Substitutions in a minibinder against a UPAR/Ly6 domain-containing protein

The target, a UPAR/Ly6 domain-containing protein from placental mammals: MSLLFLLGIASLVWTSNGEFQKRLTEPTVFCYECTRYHLGLCYDGMRTCNLGNQQSCATENIYVLTVKGRSAYYYSKLSCMTNCEDGNILTFELRRELICCKHNNYCNIPIGS

The starting binder, 63 residues long: QNHLSPEERLKIYAEAARELAKKMPKKMPKSKKEEVLLSIAIAHRPDVKVFRAFLEIVDEILN

Predicted structure:
């Protein structure tokens, strides 16, 4: 009785402790997820996502380009992005600025915005 | 929802922008005023053409 009971308790402790340690030590980074972010507001409701393999927290700032030589901030997308690389992509109508980070939770939102 | 034509939406945004601009503090930087006024249209998920047209109107309001 006591040996089997102790083995049962030890198994439960090891299982719970293993799961707990996994959650505490797992290198999971959380990012904001938002389809349309502007002036501190996510119009579709701010969500979170967990980084998977080869992912980073991404901020994609979208600017509209005009023929008069202006650019104007349009909105941002926030996501967990596979193979995210910092950069700018220009098209005739838009400039997309991509900013990637992966070492801090929720790093894809500007401080103080 | 967005049942209105692009021209009808633009008129609504422009009217809202002119009214809001009257209430803005004189001390507010022009770039901040522009951001706030542009947010009127952004909340309604405009396509690029509507946003561009509205940007021109906002520029007129502020200049």
């Amino acid at each position: 009785m006591s040996l089997l009971f102790l083995l049962g308790i030890a198994s439960l402790v090891w299982t719970s402790n293993g799961e707990f340690q996994k959650r505490l030590t797992e290198p999971t980074v959380f990012c904001y997820e938002c389809t349309r972010y502007h002036l501190g507001l996510c119009y579709d409701g701010m969500r979170t996502c967990n980084l998977g393999n080869q992912q980073s927290c991404a901020t994609e700032n979208i600017y509209v380009l005009t023929v008069k030589g202006r650019s104007a901030y349009y909105y941002s997308k926030l996501s967990c992005m596979t193979n995210c690389e910092d950069g700018n992509i220009l098209t005739f109508e838009l400039r997309r600025e991509l900013i990637c980070c992966k070492h801090n939770n929720y790093c894809n939102i500007p401080i103080g915005s | 929802q967005n049942h209105l034509s692009p021209e009808e939406r633009l008129k609504i945004y422009a009217e809202a922008a002119r009214e809001l601009a009257k209430k803005m503090p004189k001390k507010m930087p022009k770039s901040k005023k522009e951001e706030v006024l542009l947010s009127i249209a952004i909340a309604h998920r405009p396509d690029v053409k509507v946003f561009r047209a509205f940007l021109e109107i906002v520029d007129e309001i502020l200049n």

The site on the target combines strand residues, including V64, R70, A72 and Y74, with loop residues, including R36, H38, L39 and Y43. The binder meets it with helix 2, helix 3 and the loop between them. All structures here come from computer models, and all effects on binding are predicted from those models rather than measured. Each mutant is compared with the parent sequence, meaning the best design so far.

1. Problem: Binder R52, in helix 3, lies against target V64 and T66 and hydrogen-bonds to the L65 backbone. Is R52H predicted to bind more tightly than the parent sequence? Solution: No, predicted binding is weaker. The mutant cannot be placed reliably on the target. Histidine may be too short to reach the backbone as arginine does.

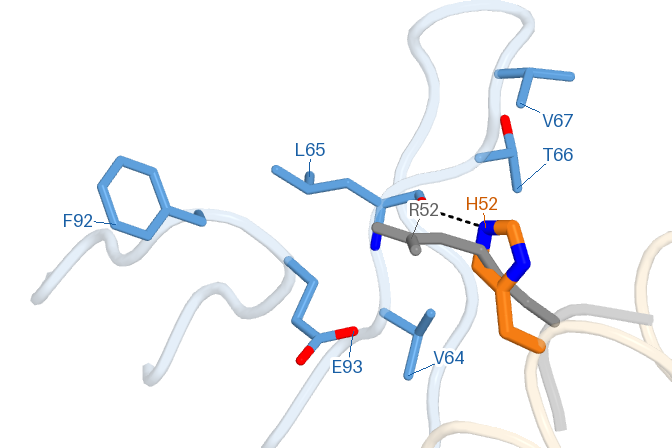
R52H near target V64, L65 and T66, with the old side chain gray, the new one orange and target residues blue. The close-ups each come from a single predicted structure, whose polar contacts are dashed; some don't hold up in repeat predictions, and the text doesn't count them.

2. Problem: Binder E34, in helix 2, forms a salt bridge with target R70, while V48, in helix 3, rests on target Y74 and E93. Does E34D/V48K cost any predicted binding? Solution: Yes, a great deal. No dependable binding mode emerges. A shorter acid may strain the bridge, and lysine may bury a charge, but their effects cannot be separated.

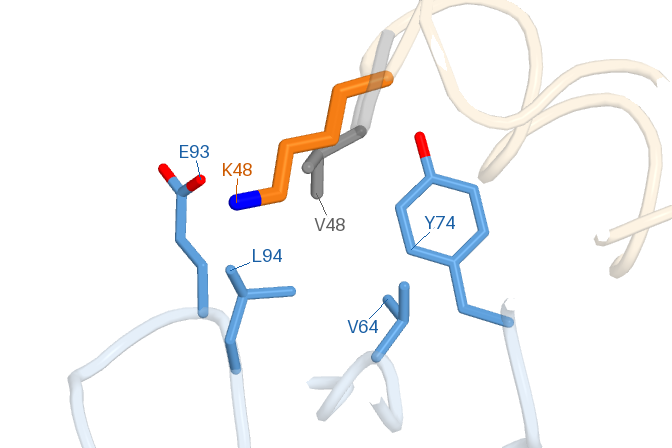
V48K, laid onto the parent's pose, with target V64, Y74, E93 and L94.

3. Problem: Binder R45, in the loop, lies against target R36. Should R45G be considered a predicted downgrade? Solution: No, an upgrade, and it becomes the parent sequence. Glycine hardly reaches R36, but binder I42 gains packing and a backbone hydrogen bond there. Binder P46 trades its hydrogen bond to target Y74 for packing. Removing a positive charge beside another arginine plausibly lets the binder settle closer.

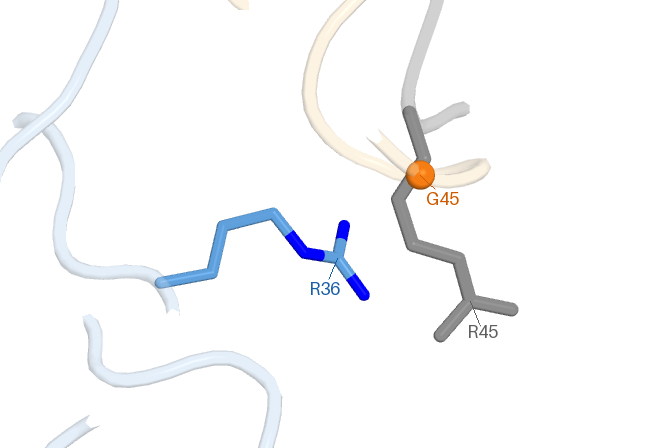
R45G with target R36.

4. Problem: Binder I42, in helix 2, sits among target R36, H38, Y43 and Y74, and L55, in helix 3, covers target A72. Is I42W/L55V expected to bind more tightly? Solution: No, it is expected to bind more weakly. W42 adds target Y75 and V55 adds T66, but the backbone bond from position 42 to R36 disappears, and binder A43, P46 and V48 each lose some packing. The bulky tryptophan may displace its neighbours, though V55 could also contribute.

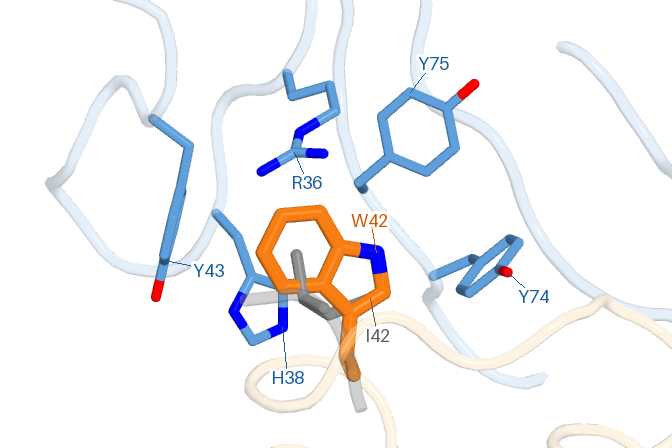
I42W with target R36, H38, Y43, Y74 and Y75.

5. Problem: Binder S39, in helix 2, grazes target H38, L39 and Y43, next to the cluster holding binder I42. Does S39A/I42K carry a cost in modelled binding? Solution: Yes, a large one. The complex becomes uncertain. Lysine beside target R36 probably brings repulsion, although it is not tested alone.

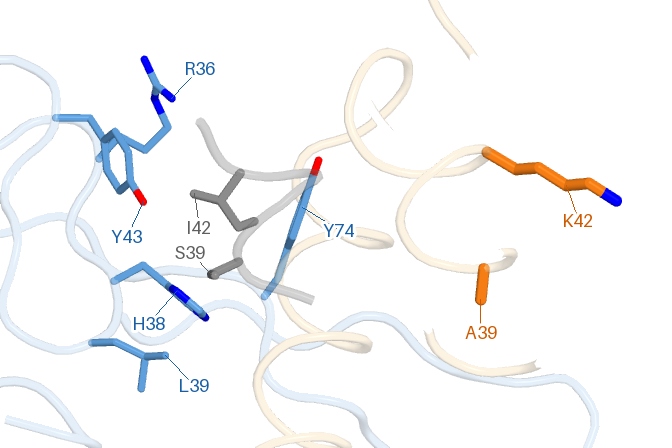
S39A/I42K, laid onto the parent's pose, with target R36, H38, L39, Y43 and Y74.

6. Problem: S39Y/L55I changes the serine near target H38, L39 and Y43 and the leucine over target A72. Is this a predicted downgrade? Solution: Yes, a severe one. The model settles on no trustworthy arrangement. Tyrosine may crowd the target loop, or isoleucine, which branches next to the backbone, may fit the strand poorly.

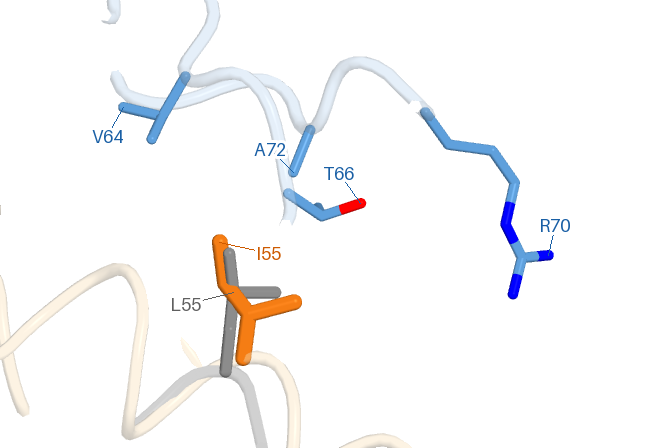
L55I with target V64, T66, R70 and A72.

7. Problem: E34Y/R52V replaces the binder's salt-bridge partner for target R70 and its hydrogen-bond donor to target L65. Is computed binding tighter? Solution: No, it is weaker. Y34 leans on R70, while V52 only skims target V64. Both polar links are gone, and the packing apparently cannot replace them.

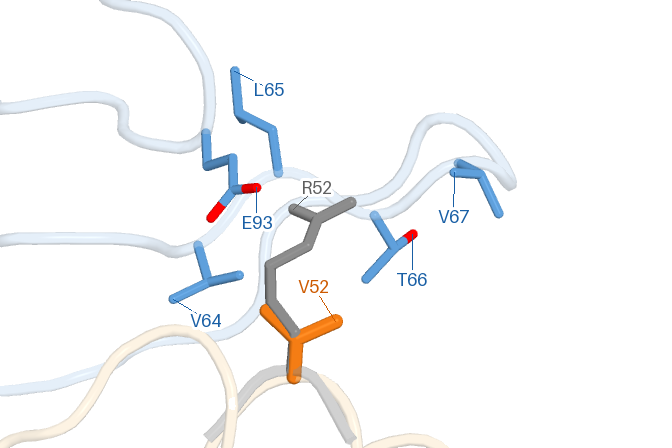
R52V with target V64, L65 and T66.

8. Problem: E34W changes only the glutamate paired with target R70. Does it cost anything in predicted binding? Solution: Yes, predicted binding drops. Tryptophan finds no lasting contact, and binder V48 loses target L94. This suggests that complementary charge serves position 34 better than a large ring.

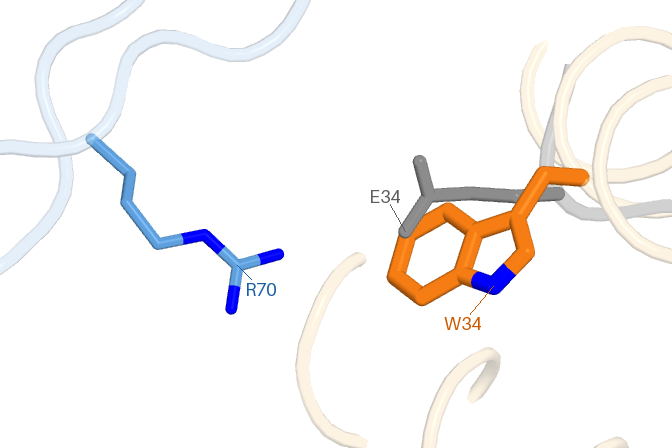
E34W with target R70.

9. Problem: Binder F51, in helix 3, presses against target V64 and Y74. Should we expect F51L to be a downgrade? Solution: Yes, the model makes it a large one. No reliable placement is found. Leucine is also hydrophobic, so the flat shape or reach of the ring probably matters.

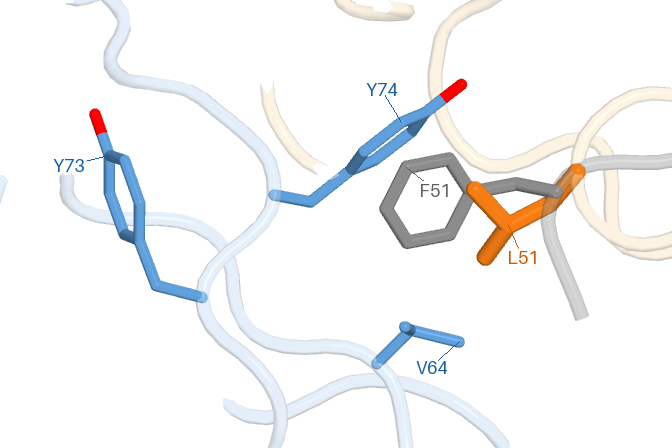
F51L with target V64, Y73 and Y74.

10. Problem: F51S puts a small polar residue at the same spot beside target V64 and Y74. Is it predicted to bind more tightly than the parent sequence? Solution: No, more weakly. Serine loses V64 but still touches Y74 and hydrogen-bonds to it. That bond may partly offset the missing ring, something leucine cannot offer.

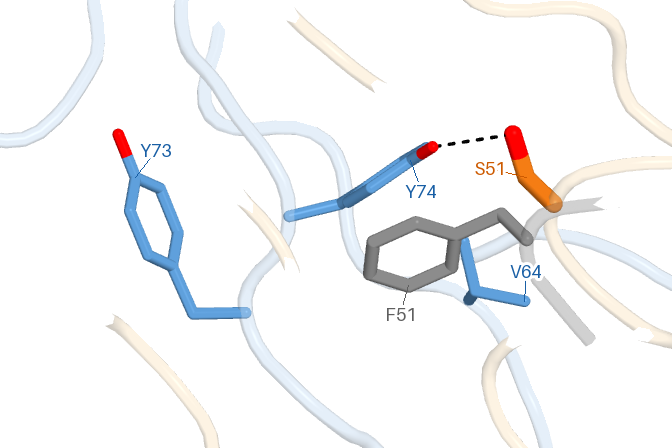
F51S with target V64, Y73 and Y74.

11. Problem: Binder I42 contacts target R36, H38, Y43 and Y74, and binder V48 contacts target Y74, E93 and L94. Does I42K/V48P sacrifice modelled binding? Solution: Yes, heavily. The binder's position is left unresolved. Lysine again introduces a positive charge near R36, and proline may distort the start of helix 3. Either could be responsible.

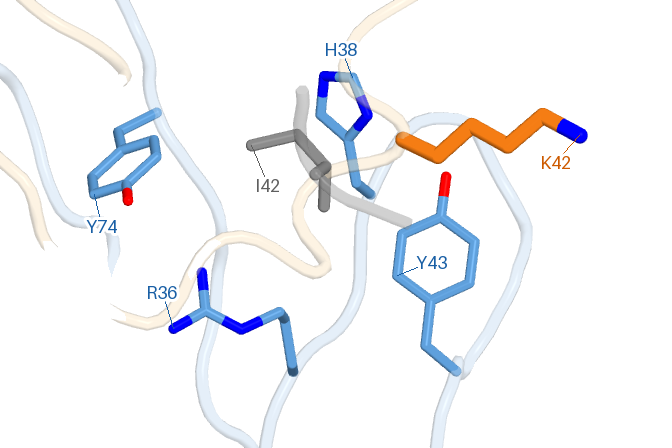
I42K with target R36, H38, Y43 and Y74.

12. Problem: I42V removes one carbon from the side chain amid target R36, H38, Y43 and Y74. Does it count as a predicted downgrade? Solution: No, it is an upgrade and is carried forward. Valine keeps these neighbours and the backbone bond to R36, while binder P46 loses its packing against Y74. The contacts do not explain the gain, though a smaller side chain may fit more easily.

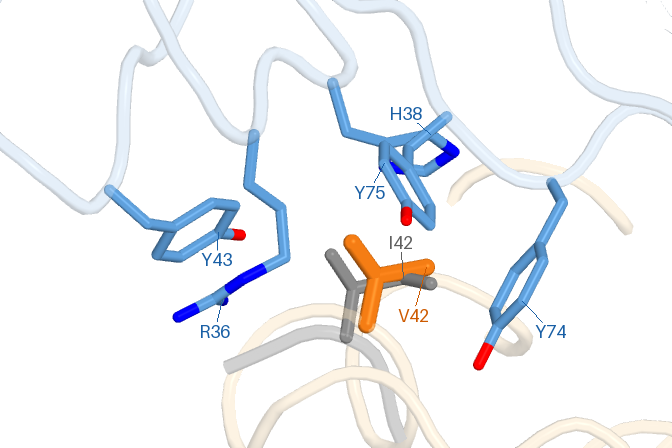
I42V with target R36, H38, Y43, Y74 and Y75.

13. Problem: Binder V36, in helix 2, brushes target L39, and the binder's loop residue P46 rests on target R36 and Y75. Is V36I/P46A computed to bind more tightly? Solution: Yes, and both substitutions join the parent sequence. I36 remains peripheral. A46 gives up proline's packing, but it and binder V48 gain backbone hydrogen bonds to target Y74, while binder A43 loses its backbone bond to target R36. A less constrained loop is a plausible cause, although neither substitution is isolated.

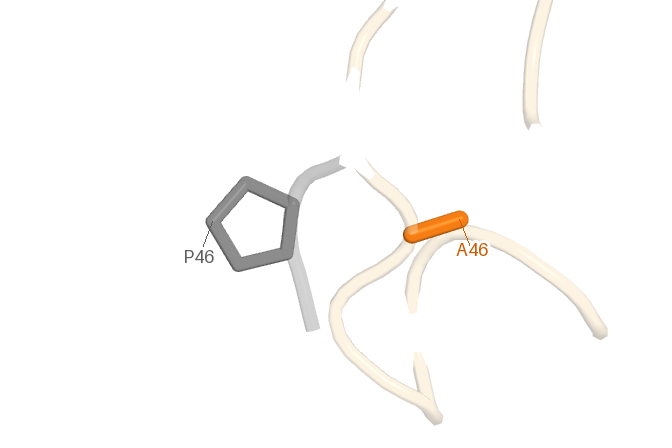
P46A, with the old binder laid onto the new pose.

14. Problem: Binder G45 scarcely meets target R36, while binder R52 touches target V64 and bonds to the L65 backbone. Does G45Y/R52M cost predicted binding? Solution: Yes, it does. Y45 contacts target R36 and Y43 and bonds to the Y43 backbone, and M52 touches target V64 and E93. However, the L65 bond and binder V42's backbone bond to R36 vanish, which may outweigh the additions.

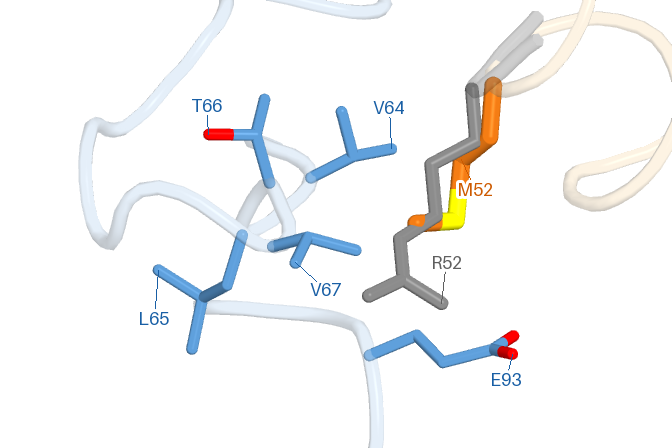
R52M with target V64, L65 and E93.

15. Problem: Binder K27, in a loop, has no persistent target contact, and E35, in helix 2, lies against target L39. Is K27S/E35Q a downgrade in the model? Solution: No, an upgrade, and both substitutions are kept. S27 still has no steady partner. Q35 retains L39, hydrogen-bonds to target H38, and both packs against target Y73 and bonds to its backbone. An amide can donate hydrogen bonds where glutamate cannot, which probably helps, though K27S may contribute.

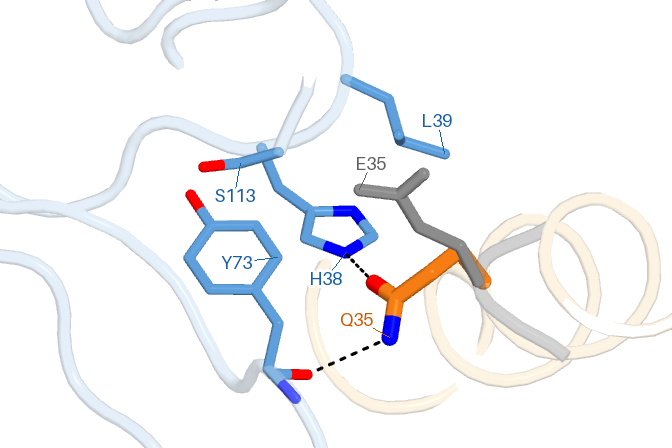
E35Q with target H38, L39, Y73 and S113.

16. Problem: Binder S39 lightly touches target H38, L39 and Y43, and D59, in helix 3, forms a salt bridge with target R70. Is S39A/D59L expected to bind more tightly? Solution: No, expected binding is weaker. Both new side chains make only marginal contact. R70 loses its bridges to binder positions 59 and 34, and binder Q35 loses its hydrogen bonds. A new bridge from binder R52 to target E93 apparently does not compensate.

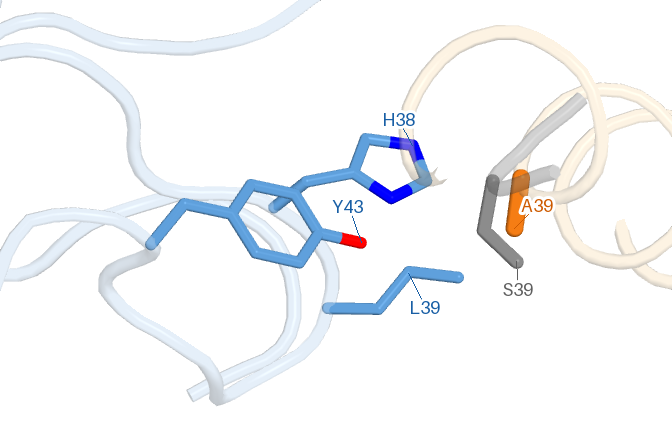
S39A with target H38, L39 and Y43.

17. Problem: Binder L55 sits over target A72. Does L55F cost anything in predicted binding? Solution: Yes, the loss is large. The ring spreads across target T66, R70, S71 and A72, but binder Q35 loses its bond to target H38 and its hold on Y73. Extra bulk on helix 3 may shift helix 2 out of alignment.

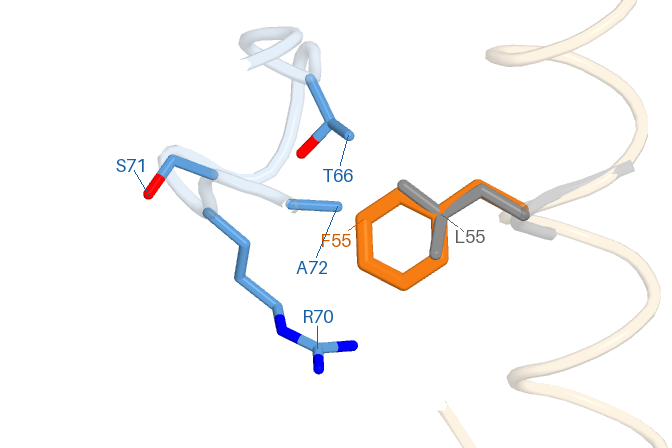
L55F with target T66, R70, S71 and A72.

The best design carries K27S/E35Q/V36I/I42V/R45G/P46A. It is predicted to bind far better than the starting binder, and its interface is modelled with confidence.

Its sequence: QNHLSPEERLKIYAEAARELAKKMPKSMPKSKKEQILLSIAVAHGADVKVFRAFLEIVDEILN

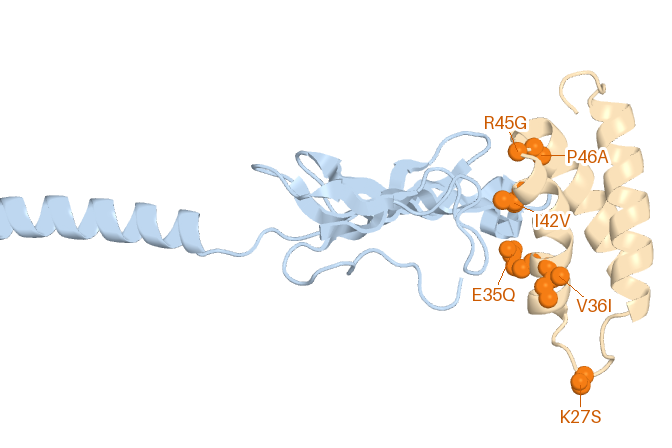
The final complex, with the target pale blue, the binder pale orange and side chains that differ from the start as orange spheres.

For this target, the predictions favor a closely fitted hydrophobic centre. It consists of a compact valine at binder position 42 among target R36, H38, Y43 and Y74, valine at 48 and phenylalanine at 51 against target Y74, and leucine at 55 over target A72. They also favor small loop residues, G45 and A46, in a binder whose backbone hydrogen-bonds to target R36 from position 42 and to target Y74 from positions 46 to 48.

Around that centre, the favored side chains are polar: glutamine at 35 for target H38 and Y73, arginine at 52 for the target's L65 backbone, and acids at 34 and 59 for target R70. The predictions disfavor exchanging these partners of L65 and R70 for hydrophobic residues, removing the ring at 51 or adding one at 55. On the evidence of paired substitutions only, they also disfavor lysine or tryptophan at 42, lysine or proline at 48, and replacing the serine at 39.